The target is the probable GTP-binding protein EngB from the Bacteroidota/Chlorobiota group. Its site comprises a strand, a short helical segment with a phenylalanine, and neighboring loops that mix nonpolar and charged side chains.

Target sequence: MKANNRFEKEPNQDYVTQFTKAEFVLSAPKLTFCPEDNLPEFCLAGRSNVGKSSIVNALTNQSKLAKTSNVPGKTREMNYFRINDSWYLVDLPGYGYAKVSKKEQQRWGQAMTEYLLKRQQLCLVLIVLDIRHKPHESDLDFMFWLAENAIPFANVFNKADKVGKKHHHDALVSLKELHEEMNIEVPVISISAQKKDGLTDLENLITEFIDDVPEA

Starting minibinder, 69 residues: MSDKDKTPEQIRQEELKEDTEIALIYAKHAATDNDARLHLELARKFAKETNKREYYEKRVDELEKELFG

Structure prediction before any mutation:
Amino acid sequence: MKANNRFEKEPNQDYVTQFTKAEFVLSAPKLTFCPEDNLPEFCLAGRSNVGKSSIVNALTNQSKLAKTSNVPGKTREMNYFRINDSWYLVDLPGYGYAKVSKKEQQRWGQAMTEYLLKRQQLCLVLIVLDIRHKPHESDLDFMFWLAENAIPFANVFNKADKVGKKHHHDALVSLKELHEEMNIEVPVISISAQKKDGLTDLENLITEFIDDVPEA
Amino acid sequence: MSDKDKTPEQIRQEELKEDTEIALIYAKHAATDNDARLHLELARKFAKETNKREYYEKRVDELEKELFG
């Protein structure tokens, strides 16, 4: 029997998260519902199919931490997870713009736009992308809008375990070219929530931003 | 009714009442007791600033009793 192919990506069973305490706090439909305890916030944004809930669960080592409300007449909420009693991971609703108009894109839009523009505790927007595909037009529109408004963000490629090394490299090069065309310069991190790869780099990015905030 | 005919305080009151109703709905459908209690706290906070304070605080009290006895 031949030995295992050393290019096969094995699950990282030795990953130990730095975010050892994580709890769901509330579903916030708009800015006025957001917590008032002045903890730093990092939000996850992206299209609905990129695996944001898997990232929440993998970072916190909890298989079903993410929850959603079934509130009648409400369509989208921000889900607040308090991490180590010291910061919030905020899971934004997906901005999956199917074939809808620019007007519909903006309606995602009103509550989330108010959060992104006005929330002083927001340190960094983590835009999750599926590395298997080129960024969707809505992803690019969102990146440009954040840049125009001086809102800090990073790109997080998820599902890196689903592609080979050449595809991974080509995706990074292509995203960097898009950044240059858009005149932006932001961090890019590659992860696999399923295999728990790259999560330490994402954790370090978050903690570096937290450590750079002066304490009062 | 046209928004241009409303004073800033009228607009603020409409928003407070809407937020109170939203908080009550979120408390009623919350998945956990802690989420429900946080939304009841928000509902009470918003209710205190409405010009219908007694009405909304009574609704918060009634829902709290329904959920937690």

All structures and outcomes here are computed predictions, and none is a laboratory measurement.

The binder meets the site with two helices, the first presenting Asp19, Ile22, Ala23, Tyr26 and His29, and the second Asp35, Leu38, His39, Leu42, Lys45 and Phe46. Each round swaps binder residues in the parent sequence, the best design so far, and is judged against it.

Round 1 tests p.Ile22Val + p.His39Val. Ile22 rests on target Pro29 and Phe33, while His39 touches target Leu26, Ser27 and Phe33 and hydrogen-bonds to the Ser27 backbone. The change is predicted to hurt binding and is dropped. No reliable bound arrangement emerges. Valine shortens both side chains and cannot make that hydrogen bond, but neither swap can be singled out.

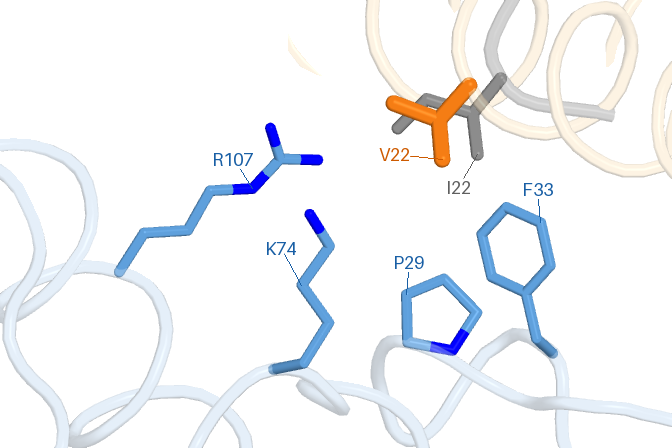
The p.Ile22Val swap near target Pro29, Phe33 and Lys74, with the old side chain gray, the new one orange and target residues blue. These views use one predicted model apiece and draw its polar contacts as dashes; the description keeps to bonds found in a majority of the models.

Round 2 makes p.Leu42Met + p.Phe46Val. Both original residues lie against target Phe33, and Phe46 also meets target Thr32. Our calculations indicate that the pair disfavors complex formation, so the parent sequence stays. The variant's placement is uncertain, though valine may be too small to cover the surface that the ring covers.

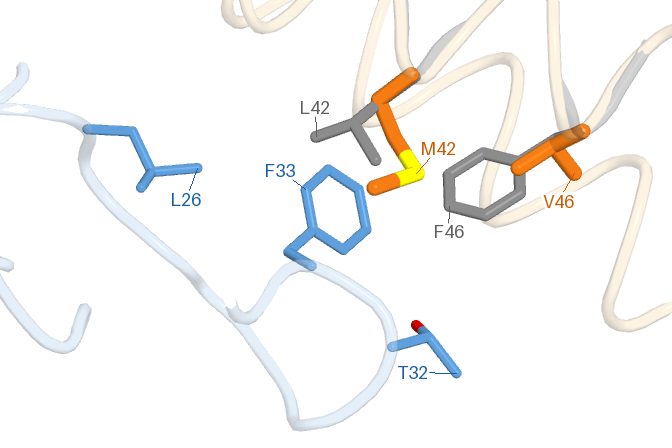
The p.Leu42Met + p.Phe46Val variant overlaid on the parent pose, with target Leu26, Thr32 and Phe33.

Round 3, p.Leu42Phe + p.Lys45Ser, replaces the leucine on target Phe33 and the lysine that forms a salt bridge with target Glu36. In short, binding is predicted to worsen, and the pair is discarded. The new contacts cannot be assigned. Losing a positive charge near the target's carboxylate is one plausible cost, and crowding by the new ring is another.

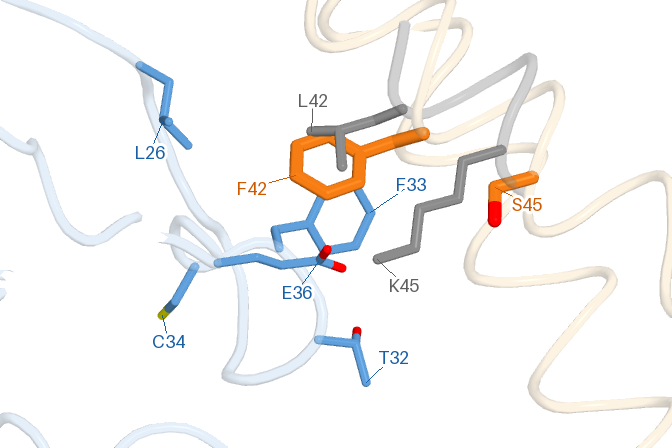
The p.Leu42Phe + p.Lys45Ser swaps beside target Leu26, Phe33 and Glu36.

Round 4 introduces p.Ile22Tyr + p.Tyr26Glu. Ile22 contacts target Pro29 and Phe33. Tyr26 sits among target Ser27, Pro29, Val71, Lys74 and Glu77, hydrogen-bonding to the last. The change hurts predicted binding and is not kept. The complex is poorly defined, but a glutamate here could be repelled by target Glu77.

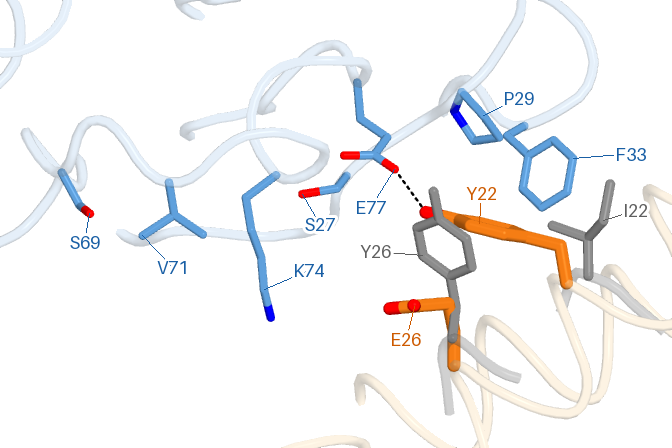
The p.Ile22Tyr + p.Tyr26Glu swaps among target Pro29, Phe33, Val71, Lys74 and Glu77.

Round 5 tries p.Ala23Gln + p.Asp35Tyr. Ala23 faces target Phe33, and Asp35 lies against Phe24 and Leu26 on the target strand. Calculations indicate that these swaps disfavor association, and they are set aside. No dependable pose results. Both side chains grow, so crowding at either position is a possible cause.

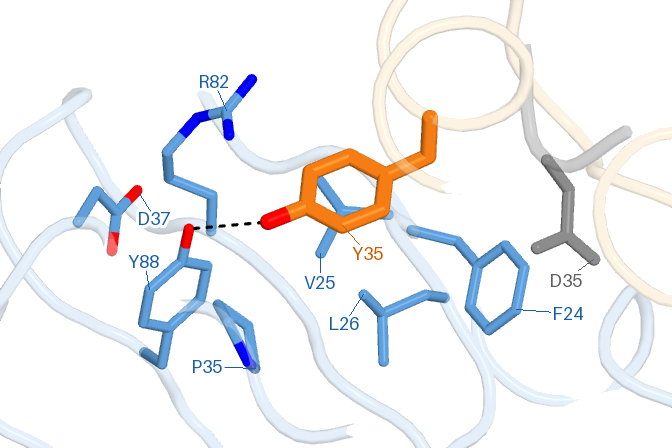
The p.Asp35Tyr swap with target Phe24, Val25 and Leu26.

Round 6 examines p.Ile25Val + p.His29Tyr. Ile25, on the first helix, only grazes target Val71 and Pro72, while His29 leans on that proline. The short version is likely no change in predicted binding, so the parent sequence stays. Val25 now contacts target Val71, and Tyr29 covers both Val71 and Pro72. Extra packing against this loop apparently adds little.

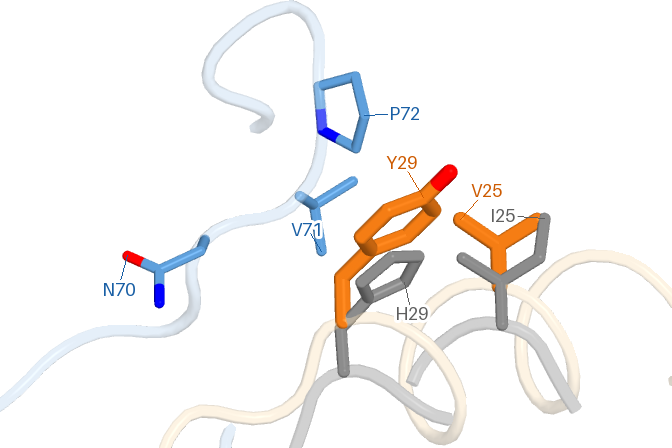
The p.Ile25Val + p.His29Tyr swaps beside target Asn70, Val71 and Pro72.

Round 7 combines p.Tyr26Glu + p.His29Phe. Tyr26 spans target Pro29 and the loop bearing Val71 and Glu77, and His29 touches target Pro72. The change is expected to hurt binding and is dropped. The binder cannot be placed reliably. As in round 4, an acid near target Glu77 may be unfavorable, although this swap is again not tested alone.

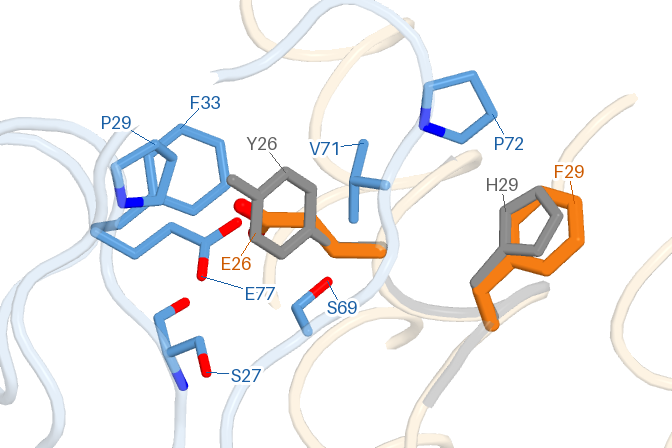
The p.Tyr26Glu + p.His29Phe variant overlaid on the parent pose, with target Pro29, Val71, Pro72 and Glu77.

Round 8 tests p.Asp19Leu + p.Leu42Met. Asp19 forms a salt bridge with target Lys30 and a hydrogen bond to target Thr32, and like Leu42 it touches target Phe33. Our calculations indicate that the pair disfavors complex formation, and it is not retained. The bound geometry is unresolved. Leucine can make neither of the aspartate's polar interactions, which may contribute.

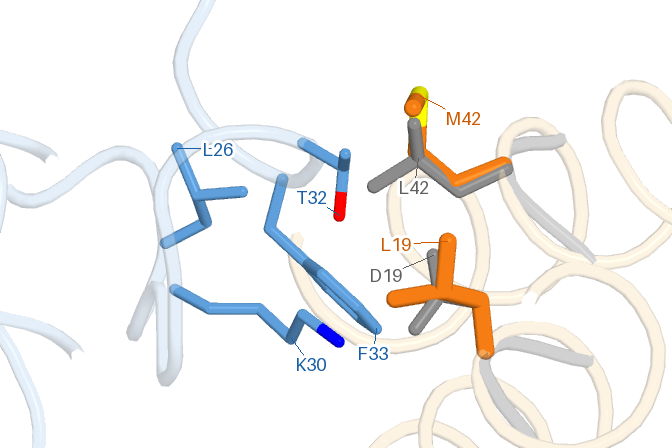
The p.Asp19Leu + p.Leu42Met variant overlaid on the parent pose, with target Lys30, Thr32 and Phe33.

Round 9 makes p.Leu38Asp + p.Phe46Leu. Leu38 contacts target Val25, and Phe46 covers target Thr32 and Phe33. In brief, predicted binding is worse, and the parent sequence stands. With no trustworthy pose, the cause is open: aspartate may put a charge against the nonpolar strand, and leucine lacks the flat face of the ring.

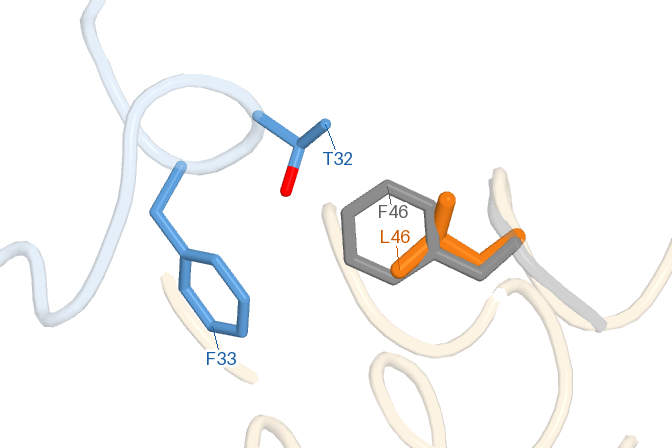
The p.Phe46Leu swap overlaid on the parent pose, with target Thr32 and Phe33.

Round 10 applies p.Tyr26Asn + p.His39Asn. Besides their packing, Tyr26 hydrogen-bonds to target Glu77 and His39 to the target Ser27 backbone. The change is predicted to be roughly neutral for binding and is not adopted. This variant also lacks a reliable pose, so contacts do not explain the result. It nonetheless cautions against calling either ring indispensable.

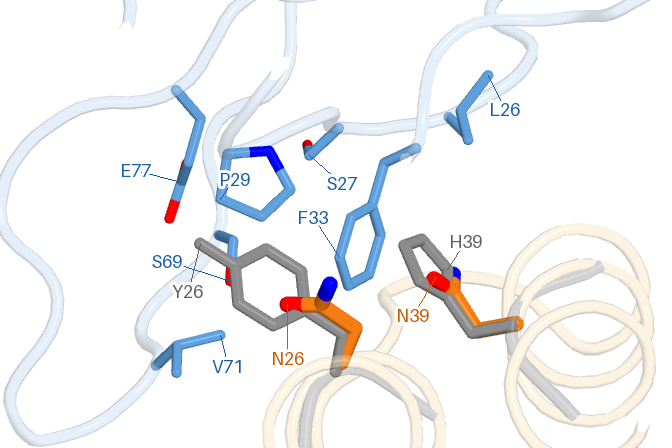
The p.Tyr26Asn + p.His39Asn variant overlaid on the parent pose, with target Ser27, Pro29, Phe33 and Glu77.

Round 11, p.Tyr26Gln + p.Phe46Ile, replaces the ring beside target Pro29 and Glu77 and the ring on target Thr32 and Phe33. Calculations indicate that this disfavors association, and the variant is dropped. Its contacts are uncertain. Since an amide at binder position 26 appears tolerable in round 10, the branched isoleucine is a reasonable suspect.

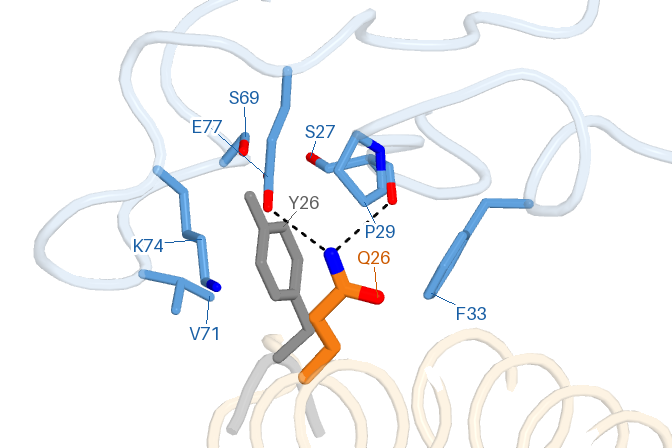
The p.Tyr26Gln swap among target Pro29, Val71, Lys74 and Glu77.

Round 12 tries p.His39Gln + p.Phe46His. Both original residues border target Phe33, with His39 also reaching the target strand. The short version is likely worse binding in the prediction, so neither swap is kept. No clear docking emerges. Histidine preserves a ring at binder position 46, but a smaller, more polar one that may suit the target phenylalanine less well.

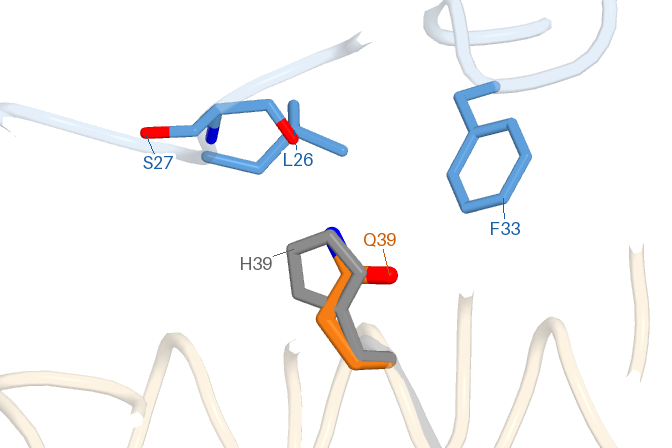
The p.His39Gln swap overlaid on the parent pose, with target Leu26, Ser27 and Phe33.

Round 13 introduces p.His29Val + p.Phe46Ser, altering the residues that rest on target Pro72 and on target Thr32 and Phe33, respectively. The change hurts modelled binding and is discarded. The pose is indeterminate, but serine offers little nonpolar surface, and the result matches the other pairs that shrink binder Phe46.

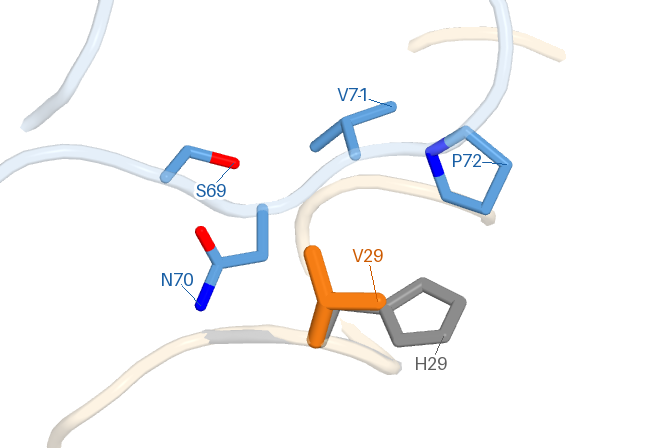
The p.His29Val swap overlaid on the parent pose, with target Asn70, Val71 and Pro72.

Round 14 tests p.Asp35Glu + p.Leu42Lys. Asp35 lies on target Phe24 and Leu26, and Leu42 on target Phe33. Our calculations indicate that the pair strongly favors complex formation, and the variant becomes the parent sequence.

Glu35 retains the strand packing and adds a hydrogen bond to the target Ser27 backbone. Lys42 still lies along target Phe33, but also hydrogen-bonds to the backbone of target Thr32 and Cys34 and forms a salt bridge with target Glu36. Nearby, binder Leu38 shifts from target Val25 to Leu26, and binder His39 loses its packing against target Leu26 and Phe33. Glutamate's extra methylene probably supplies reach, while lysine seems to combine leucine-like packing with a charged tip suited to carbonyls and a carboxylate. Their separate contributions are unknown.

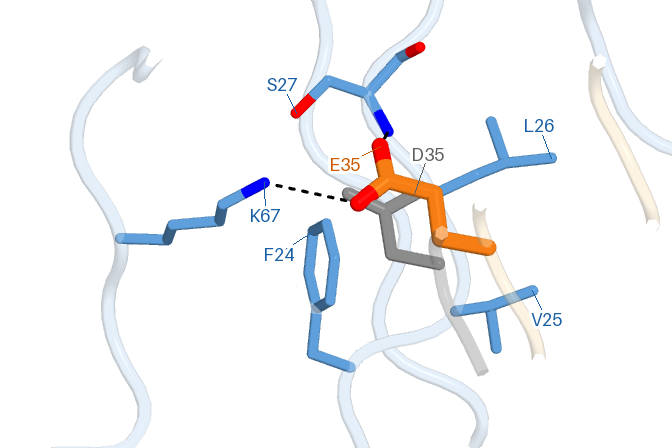
The p.Asp35Glu swap with target Phe24, Val25, Leu26 and Ser27.

Round 15 makes p.Asp19Glu + p.Ala31Asn. Asp19 pairs with target Lys30, hydrogen-bonds to target Thr32 and touches target Phe33. Ala31, in the binder's connecting loop, just brushes target Phe24 and Lys67. In short, predicted binding is much worse, and the pair is dropped. Glu19 keeps the salt bridge and hydrogen bond, and Asn31 settles against target Phe24 and Lys67, so the contacts do not explain the loss. Strain in the longer acid or the altered loop is possible.

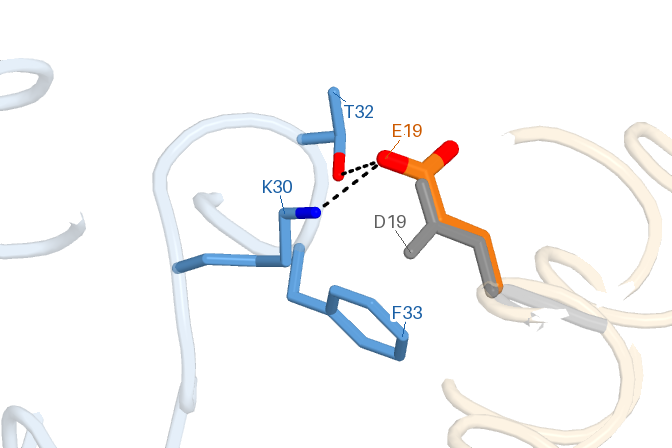
The p.Asp19Glu swap beside target Lys30, Thr32 and Phe33.

Round 16 examines p.Glu18Asn + p.His29Tyr. Neither of these first-helix residues contacts the target consistently in the current parent sequence. The change is predicted to hurt binding severely and is not kept. No dependable complex is obtained. Tyr29 appears tolerable in round 6, so asparagine's low helix propensity may matter, but both the companion swap and the parent sequence differ here.

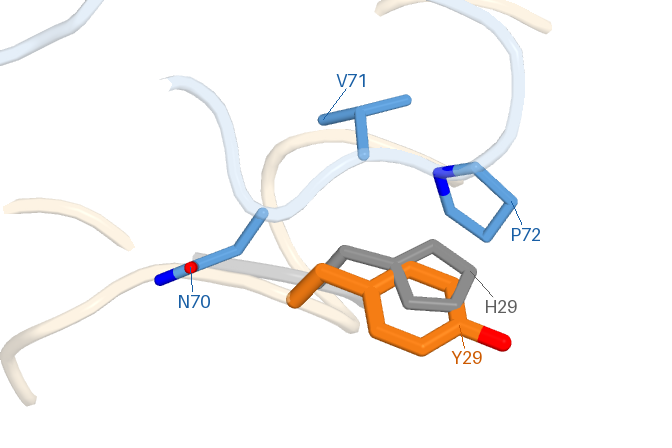
The p.His29Tyr swap beside target Asn70, Val71 and Pro72.

Round 17 applies p.Ala23Gly + p.Phe46Trp. Both original residues contact target Phe33, and Phe46 also meets target Thr32. Calculations indicate that the pair favors complex formation, and it is carried forward. Trp46 covers the same target residues, whereas Gly23 scarcely reaches Phe33. Binder Lys42 gains a hydrogen bond to the target Phe33 backbone and packing against target Glu36. The broader indole may cover this patch better, and glycine may leave room for the helices to settle, but neither effect is isolated.

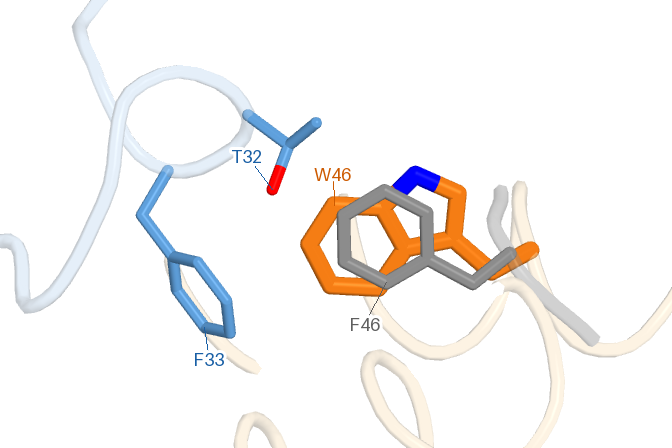
The p.Phe46Trp swap with target Thr32 and Phe33.

The best design overall is the round 17 variant, carrying p.Ala23Gly + p.Asp35Glu + p.Leu42Lys + p.Phe46Trp. It is predicted to bind far better than the start, with a confidently modelled interface.

Final sequence: MSDKDKTPEQIRQEELKEDTEIGLIYAKHAATDNEARLHLEKARKWAKETNKREYYEKRVDELEKELFG

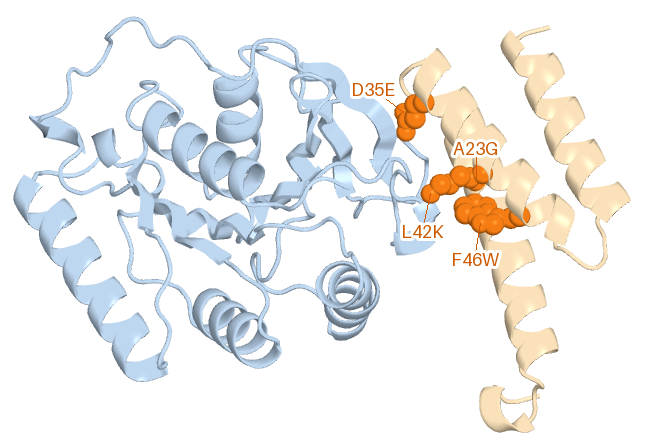
The whole final complex, with the target pale blue, the binder pale orange and side chains that differ from the start as orange spheres.

The predictions favor a binder that covers target Phe33 while engaging the backbone and charges around it. On the binder's second helix, that means a large aromatic at position 46, lysine at 42 to reach the backbone of target Thr32 to Cys34, and Lys45 joining it at target Glu36. Along the target strand, binder Glu35 and His39 hydrogen-bond to the Ser27 backbone, and binder Leu38 rests on Leu26. On the first helix, the favored design keeps Asp19 for target Lys30 and Thr32, Ile22 for target Phe33, Tyr26 for target Pro29 and Glu77, His29 for target Val71 and Pro72, and a very small residue at 23.

Because every swap comes in a pair, the cautions are tentative. The predictions disfavor variants with smaller residues at binder position 46, acids at 26 or 38, replacements for Asp19 or Lys45, or much added bulk at 23 and 35 together. They also argue against assuming that peripheral positions such as 18 and 31 are free to change, or that added contacts alone improve a design.